# Side-chain swaps in a minibinder against FliS

The target is the flagellar export chaperone FliS from a Planctomycetaceae bacterium.

Target sequence: MMGADEYLETQVMTATPHQLHLMVVDGAIRFAKQAEAAFADEDFETYHFSLNRAREFVNELIGGLNPDHAEELVNRLKGLFGFVYQNLVRADLERDPQLVRDALTILGMHRETWCQLGAALSAEQQQAPTGSQGEGNPGPREPHLPGNSWVS

Starting binder sequence: DDDELLEKIIKYIEKAFDIIEELVEERPNEKDPEIIAKIAEEITEILEEMLKELSESDDEEVILIGMLFLAILLDYLYYLFPRIRKR

Here is the predicted structure of the unmutated complex.
């Protein structure tokens, strides 16, 4: 087995996009928890640096969507993670670890949602396209991409 | 194809947010368990359709973006209405 450092590097290099997003969420959580612990130890330098790192991870959660094409959805996306970001900013400025805990609650909720959506997507990918093709899908287009590019 | 799938995802998610905003504007409705259940059912149908569409795509970036929008929708819904909590 590889060492812990080499295992982590290999995991990033072979991770799916879903796994990469989960790693970003876990990064935000890890540094927010470090900030909480640093505050308890009155280590305000580490508190500040940990919150800065957590905010960097939260910025990555938003992603770079084109505002011209999906401005309303991008604004909604920013709403939830923007609230987390603002709490982490305020936690630093006000030295208030309850704001860190509030951010952690939302990040934890998102982590759970993300894991469940990943499992649900995997289940759909295992089903044949002939599943219950209900009336709620009025004319789906088959993907034309390589891999499983045709439906026989 | 990728653009069409992304546009379809955007439409469905915008429809789901409209449903949530309608519930919020009708303040008595957020307290009525039957209305909340109907909204959750409608959102679930949208989620199932979107997951099916994403499952048929080979474009990892489109899948990631679509999953992000679905996750944000669900997070927002659960934040506003904890009783609808997924499943």
């Amino acid at each position: 087995m590889m060492g812990a450092d080499e295992y982590l590097e290999t995991q990033v290099m072979t991770a799916t996009p879903h796994q990469l997003h989960l790693m970003v969420v876990d990064g935000a959580i890890r540094f927010a928890k470090q900030a909480e612990a640093a505050f308890a130890d009155e280590d305000f330098e580490t508190y500040h640096f940990s919150l800065n790192r957590a905010r960097e991870f939260v910025n990555e959660l938003i992603g770079g969507l084109n505002p011209d094409h999906a401005e309303e959805l991008v604004n909604r996306l920013k709403g939830l993670f923007g609230f987390v970001y603002q709490n982490l900013v305020r936690a630093d400025l006000e030295r208030d670890p309850q704001l860190v805990r509030d951010a952690l609650t939302i990040l934890g909720m998102h982590r759970e949602t993300w894991c469940q959506l990943g499992a649900a997507l995997s289940a759909e990918q295992q089903q044949a396209p002939t599943g219950s093709q209900g009336e709620g899908n009025p004319g789906p287009r088959e993907p034309h991409l390589p891999g499983n590019s045709w439906v026989s | 194809d990728d653009d069409e799938l992304l546009e379809k995802i955007i439409k469905y998610i915008e429809k789901a947010f409209d449903i949530i905003e309608e519930l919020v504007e009708e303040r008595p409705n957020e307290k009525d368990p039957e209305i909340i259940a109907k909204i959750a059912e409608e959102i679930t149908e949208i989620l199932e359709e979107m997951l099916k569409e994403l499952s048929e795509s080979d474009d990892e970036e489109v899948i990631l973006i679509g999953m992000l929008f679905l996750a944000i929708l669900l997070d927002y819904l659960y934040y506003l209405f904890p009783r609808i909590r997924k499943r």

All structures and binding outcomes below are computed predictions, and none was measured in an experiment.

## 1. E4Q

Binder E4, early in helix 1, had no steady contact with the target. With glutamine in its place, the variant ranked level with the start and was not kept. Q4 made no lasting contact either, so this charge probably mattered little.

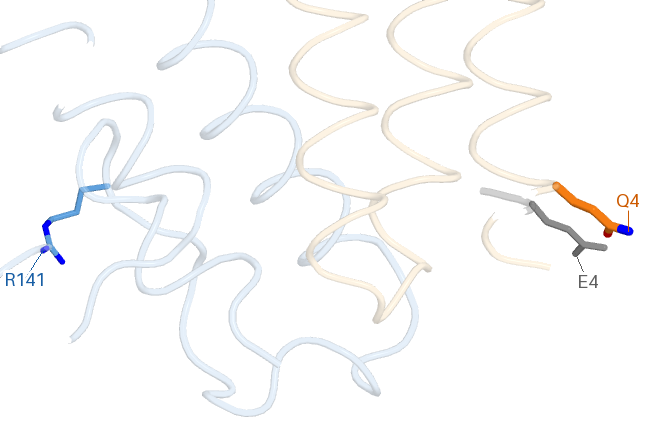
E4Q near target R141, with the old side chain in gray, the new one in orange and target residues in blue. Here and below, any dashes link polar atoms that lie close in one sampled model; the discussion ignores those that don't recur across predictions.

## 2. F17Q

Binder F17, in helix 1, packed against target L73 and R76. Swapping it for glutamine ranked lower, and F17 stayed.

Q17 still met R76 but lost L73. The binder shifted, separating its I10 from target A70 and its E14 from target L73, and breaking the salt bridge from its E21 to target R76. A broad aromatic ring likely covers the leucine better than a polar amide, steadying the rest of the helix.

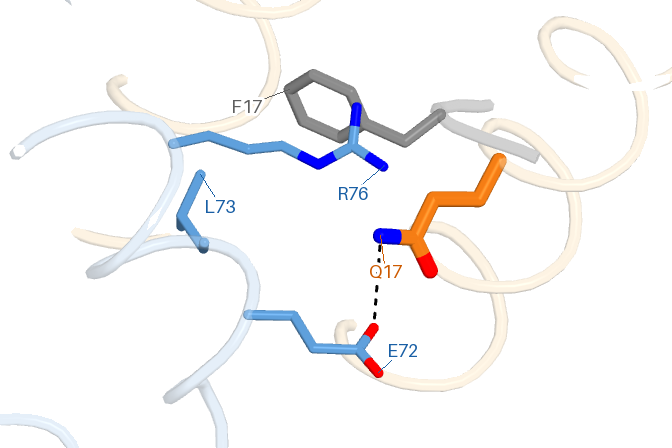
F17Q with target E72, L73 and R76.

## 3. S55L

In helix 2, binder S55 lay against target E124 and Q125. The leucine variant ranked far lower and was dropped.

L55 touched target L121 and E124, while binder L51 lost its hold on L121. The binder moved, and new helix 1 contacts, including a salt bridge from its D18 to target R76, did not compensate. Leucine may be too bulky and greasy for this polar spot.

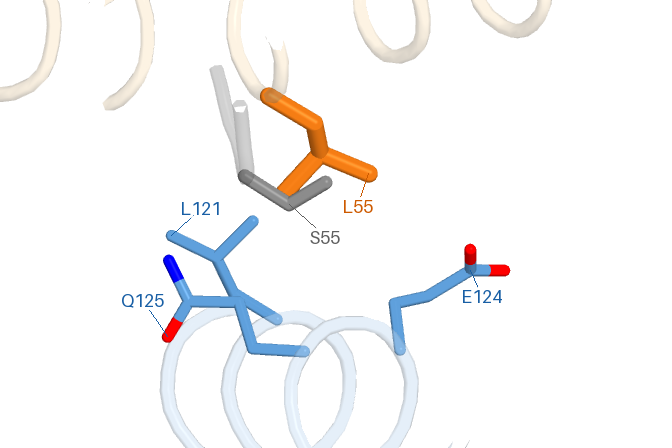
S55L with target L121, E124 and Q125.

## 4. D2N

Binder D2, at the tip of helix 1, touched nothing consistently on the target. Asparagine left the ranking essentially unchanged, so the starting design remained. N2 likewise found no steady partner.

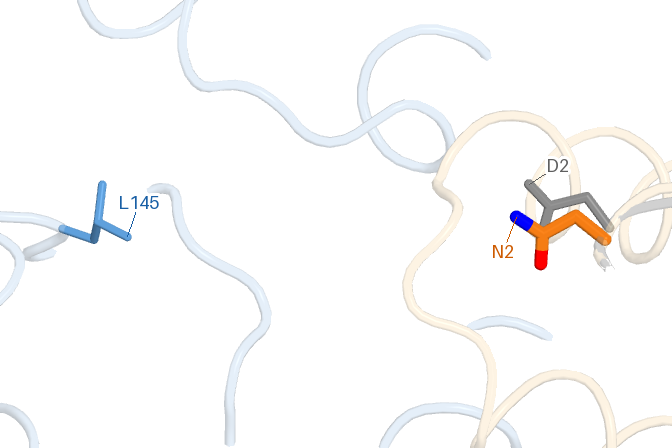
D2N near target L145.

## 5. Y78K/Y79L

In helix 3, binder Y78 only grazed target T113, and Y79 had no steady target contact. The double swap ranked higher and became the best design so far.

K78 hydrogen-bonded to T113, and both new residues packed on target M109. Binder Y76 also gained a hydrogen bond to the backbone of target R76. Flexible lysine and nonpolar leucine may fit around the methionine better than the rigid rings did, though neither swap can be credited alone.

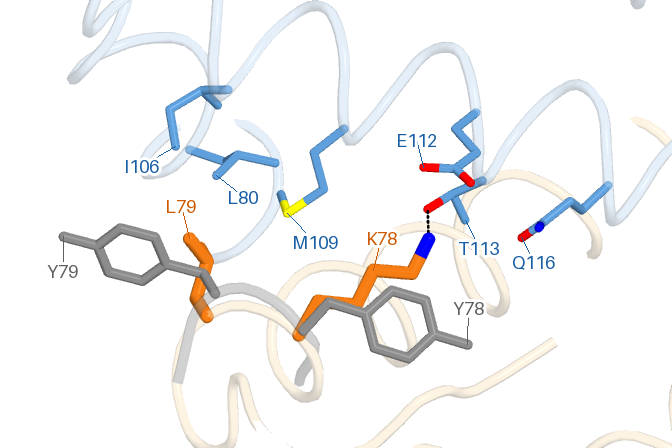
Y78K/Y79L with target L80, I106, M109, E112, T113 and Q116.

## 6. I65E

Binder I65, in helix 3, made no lasting target contact. The glutamate variant ranked about the same as the best design so far and was set aside. E65 also stayed off the target. Elsewhere, binder K78 formed a salt bridge with target E112, without an evident benefit.

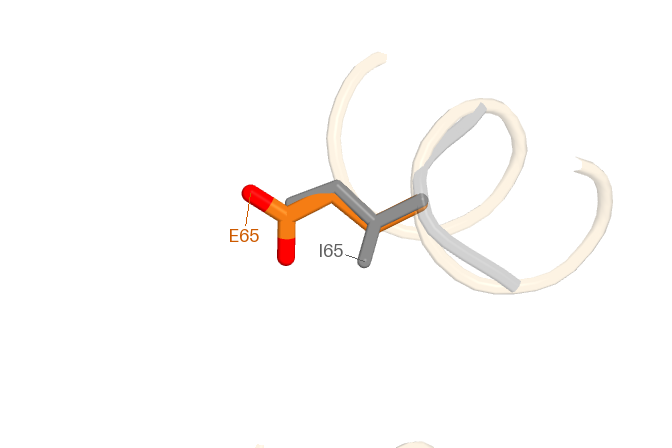
I65E, with no target residue close enough to draw.

## 7. L54A

Binder L54, in helix 2, just brushed target L121. Shortening it to alanine ranked far lower, so the leucine was retained.

A54 still brushed L121. Binder S55 lost target Q125, while binder L6 and I10 gained target H69 and binder I72 gained target L65. These changes do not explain so large a drop. Perhaps L54 supports the packing of the binder's own helices.

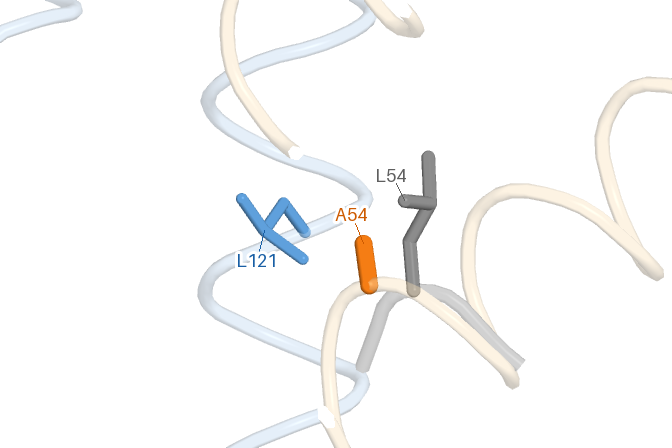
L54A with target L121.

## 8. I10Y

In helix 1, binder I10 packed on target A70 and L73. Tyrosine brought no real change in rank and was not adopted. Y10 kept A70 and traded L73 for target H69, which suggests room for a ring but no net gain from it.

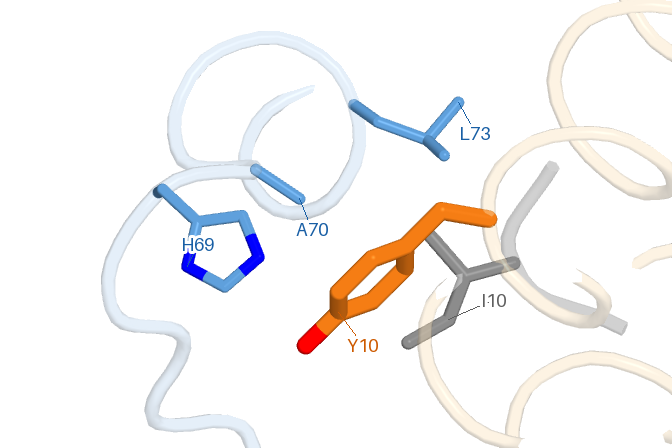
I10Y with target H69, A70 and L73.

## 9. L54I/K78H

Binder L54 lightly touched target L121, while binder K78 packed on target M109 and hydrogen-bonded to T113. Together, the swaps ranked lower and were discarded.

I54 remained marginal at L121, and H78 kept M109 but lost the hydrogen bond. Binder L51 and I72 picked up target E124 and L65, respectively. Histidine may lack lysine's reach, or branched isoleucine may fit helix 2 less well; the pair cannot separate these explanations.

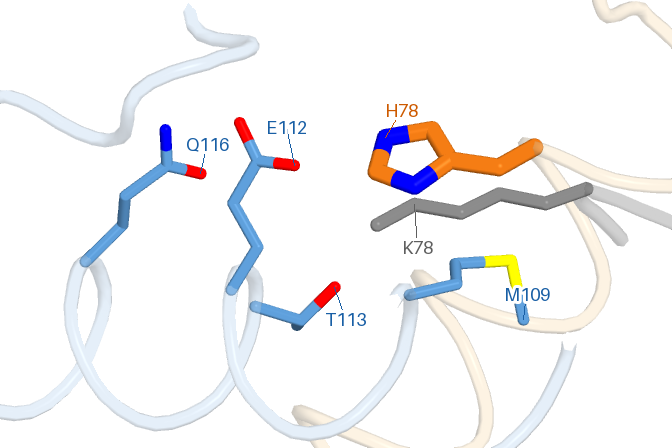
K78H with target M109, E112, T113 and Q116.

## 10. E7A

Binder E7, in helix 1, had no stable partner on the target. Alanine ranked about equally and was not carried forward. A7 had no partner either, so this side chain appeared dispensable.

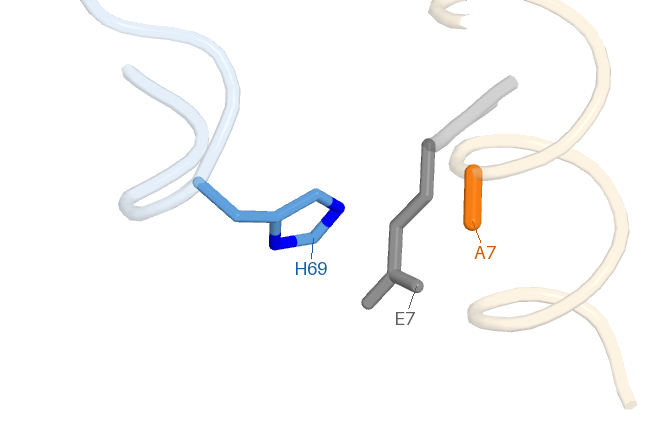
E7A near target H69.

## 11. L64Y

Binder L64, in helix 3, rested on target P17 and W114. With tyrosine there, the variant ranked higher, making it the best design so far.

Y64 kept that packing and reached target H21, both packing against it and hydrogen-bonding to it. Binder L68 gave up H21, and the salt bridge from binder K78 to target E112 appeared. Tyrosine likely suits this mixed surface because its ring can cover proline and tryptophan while its hydroxyl can pair with histidine.

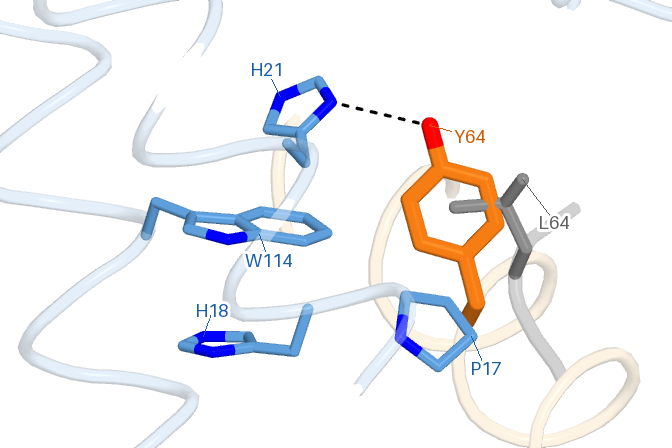
L64Y with target P17, H18, H21 and W114.

## 12. L77K

Binder L77, also in helix 3, had no steady target contact. The swap to lysine ranked higher and was carried forward.

K77 did not engage the target either. Elsewhere, binder K52, M67 and L68 gained packing on target E124, H18 and L65, respectively, while binder S55 lost target Q125. Any benefit was probably indirect, perhaps a small change in how the helices settled, but the contacts do not establish the cause.

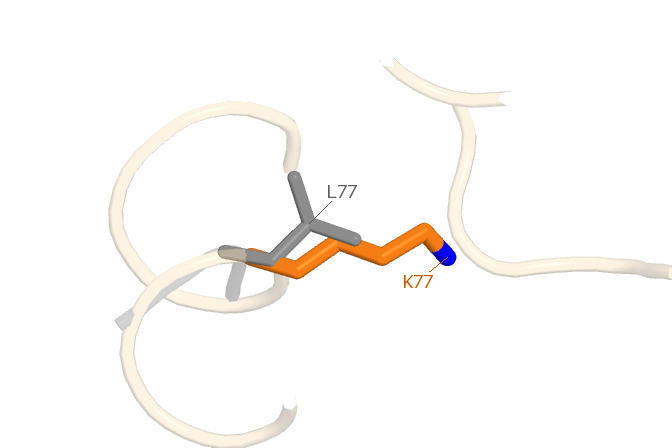
L77K, with no target residue close enough to draw.

## 13. I65E

Binder I65, still clear of the target, was swapped for glutamate in the updated design. The rank again held about level, and isoleucine stayed.

E65 made no steady contact. Binder E61 gained target P17, binder Y76 lost its packing on target R76, and binder E14 and E21 no longer lay close to the like-charged target E72. These small gains and losses may have offset one another.

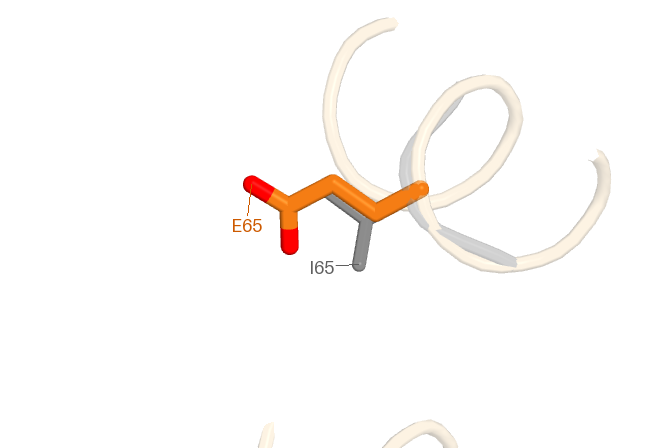
I65E, with the old binder overlaid on the new pose and no target residue close enough to draw.

## 14. E48D

In helix 2, binder E48 formed no persistent target contact. Aspartate made little difference to the rank and was not kept. D48 preserved the charge on a shorter side chain and also lacked a steady partner.

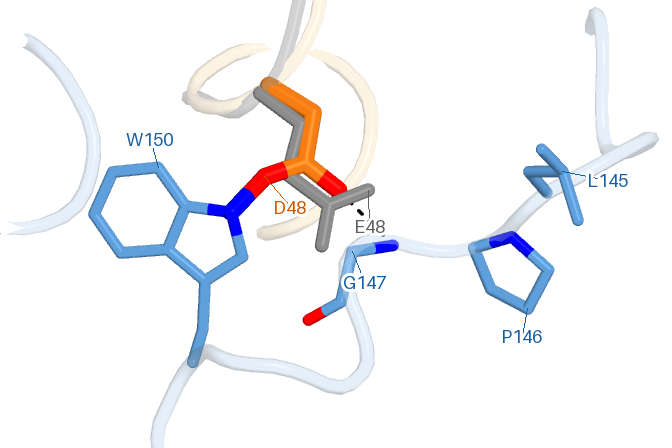
E48D near target L145, P146, G147 and W150, with the old binder overlaid on the new pose.

## 15. L54I/M67Q

Binder L54 grazed target L121, and binder M67, in helix 3, packed on target H18, W114 and L117. This variant ranked lower, leaving the best design so far in place.

I54 now packed on L121. Q67 hydrogen-bonded to H18 and the W114 backbone, and packed on W114, L117 and L121. Binder K52 lost target E124, among other rearrangements. The new hydrogen bonds may not have repaid the cost of burying a polar amide among nonpolar residues. However, every variant that replaced L54 ranked lower, so M67Q cannot be blamed alone.

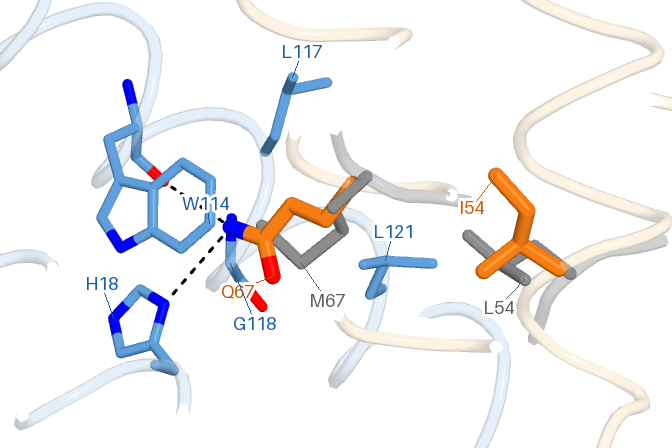
L54I/M67Q with target H18, W114, L117, G118 and L121.

## 16. I10F/L74F

Binder I10 touched target A70, and binder L74, in helix 3, packed on target T113 and L117. Phenylalanine at both positions ranked lower, and neither swap was kept.

F10 spread over target H69, A70 and L73, while F74 kept the leucine's partners. Binder F17 left target L73 and R76 for L77. The extra bulk may have disturbed the fit. The earlier tolerance of tyrosine at position 10 casts some suspicion on L74F, but that swap was never isolated.

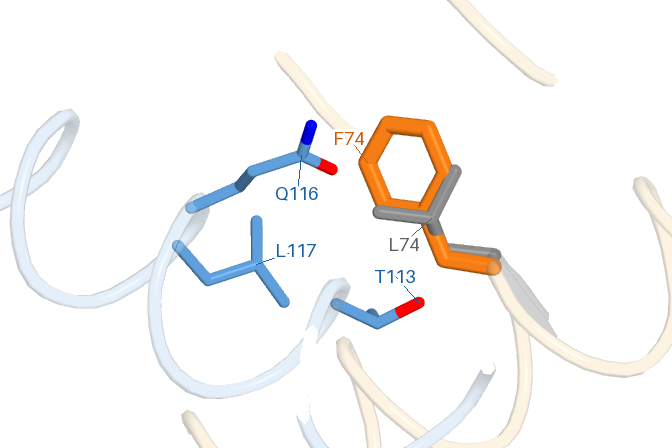
L74F with target T113, Q116 and L117.

## 17. E7H/K52A

Binder E7 now skimmed target H69, and binder K52, in helix 2, packed on target E124. The variant ranked about the same and was not adopted. H7 still only skimmed H69, and A52 kept just a faint touch on E124, suggesting that the lysine's packing contributed little.

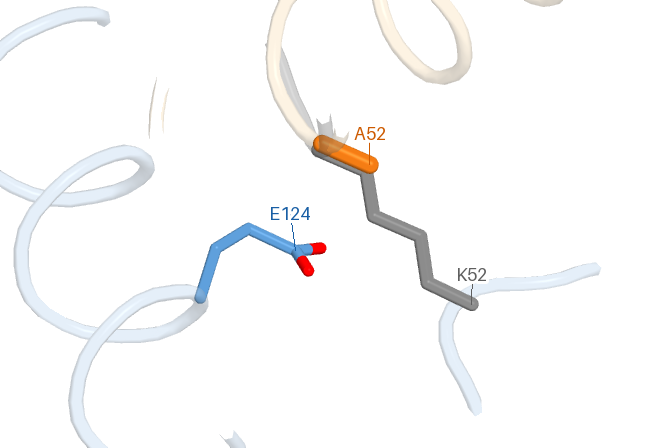
K52A with target E124.

## The final design

The best design overall came from variant 12 and carried L64Y/L77K/Y78K/Y79L. It ranked far higher than the start, with a confidently predicted interface.

Final binder sequence: DDDELLEKIIKYIEKAFDIIEELVEERPNEKDPEIIAKIAEEITEILEEMLKELSESDDEEVIYIGMLFLAILLDYKKLLFPRIRKR

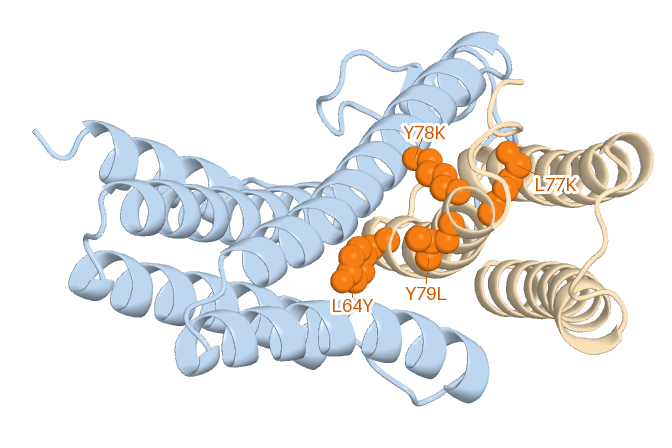
The final complex, with the target in pale blue, the binder in pale orange and the side chains that differ from the start as orange spheres.

## What this target wants from a binder

The predictions favor a largely nonpolar face on binder helix 3, with M67, L68, L70, A71, I72 and L74 covering the surface around target L77, W114 and L117. At one end, they favor tyrosine at binder position 64, against target P17, H18, H21 and W114. At the other, the pair K78 and L79 packed on target M109, and K78 also formed a salt bridge with target E112 and hydrogen bonds to T113 and Q116. Binder D75 hydrogen-bonded to target H110 and T113, though it was never varied.

On the flanks, the predictions favor the nonpolar ring of binder F17 over target L73 and R76, leucine at binder position 54, and a small polar residue at 55. Lysine was preferred at binder position 77 despite making no steady target contact. Binder positions 2, 4, 7, 48, 52 and 65 tolerated the swaps tried.

The modelled results argue against glutamine at binder position 17, alanine at 54 and leucine at 55. With less certainty, because the swaps came in pairs, they also discourage isoleucine at 54, glutamine at 67, phenylalanine at 74 and histidine at 78.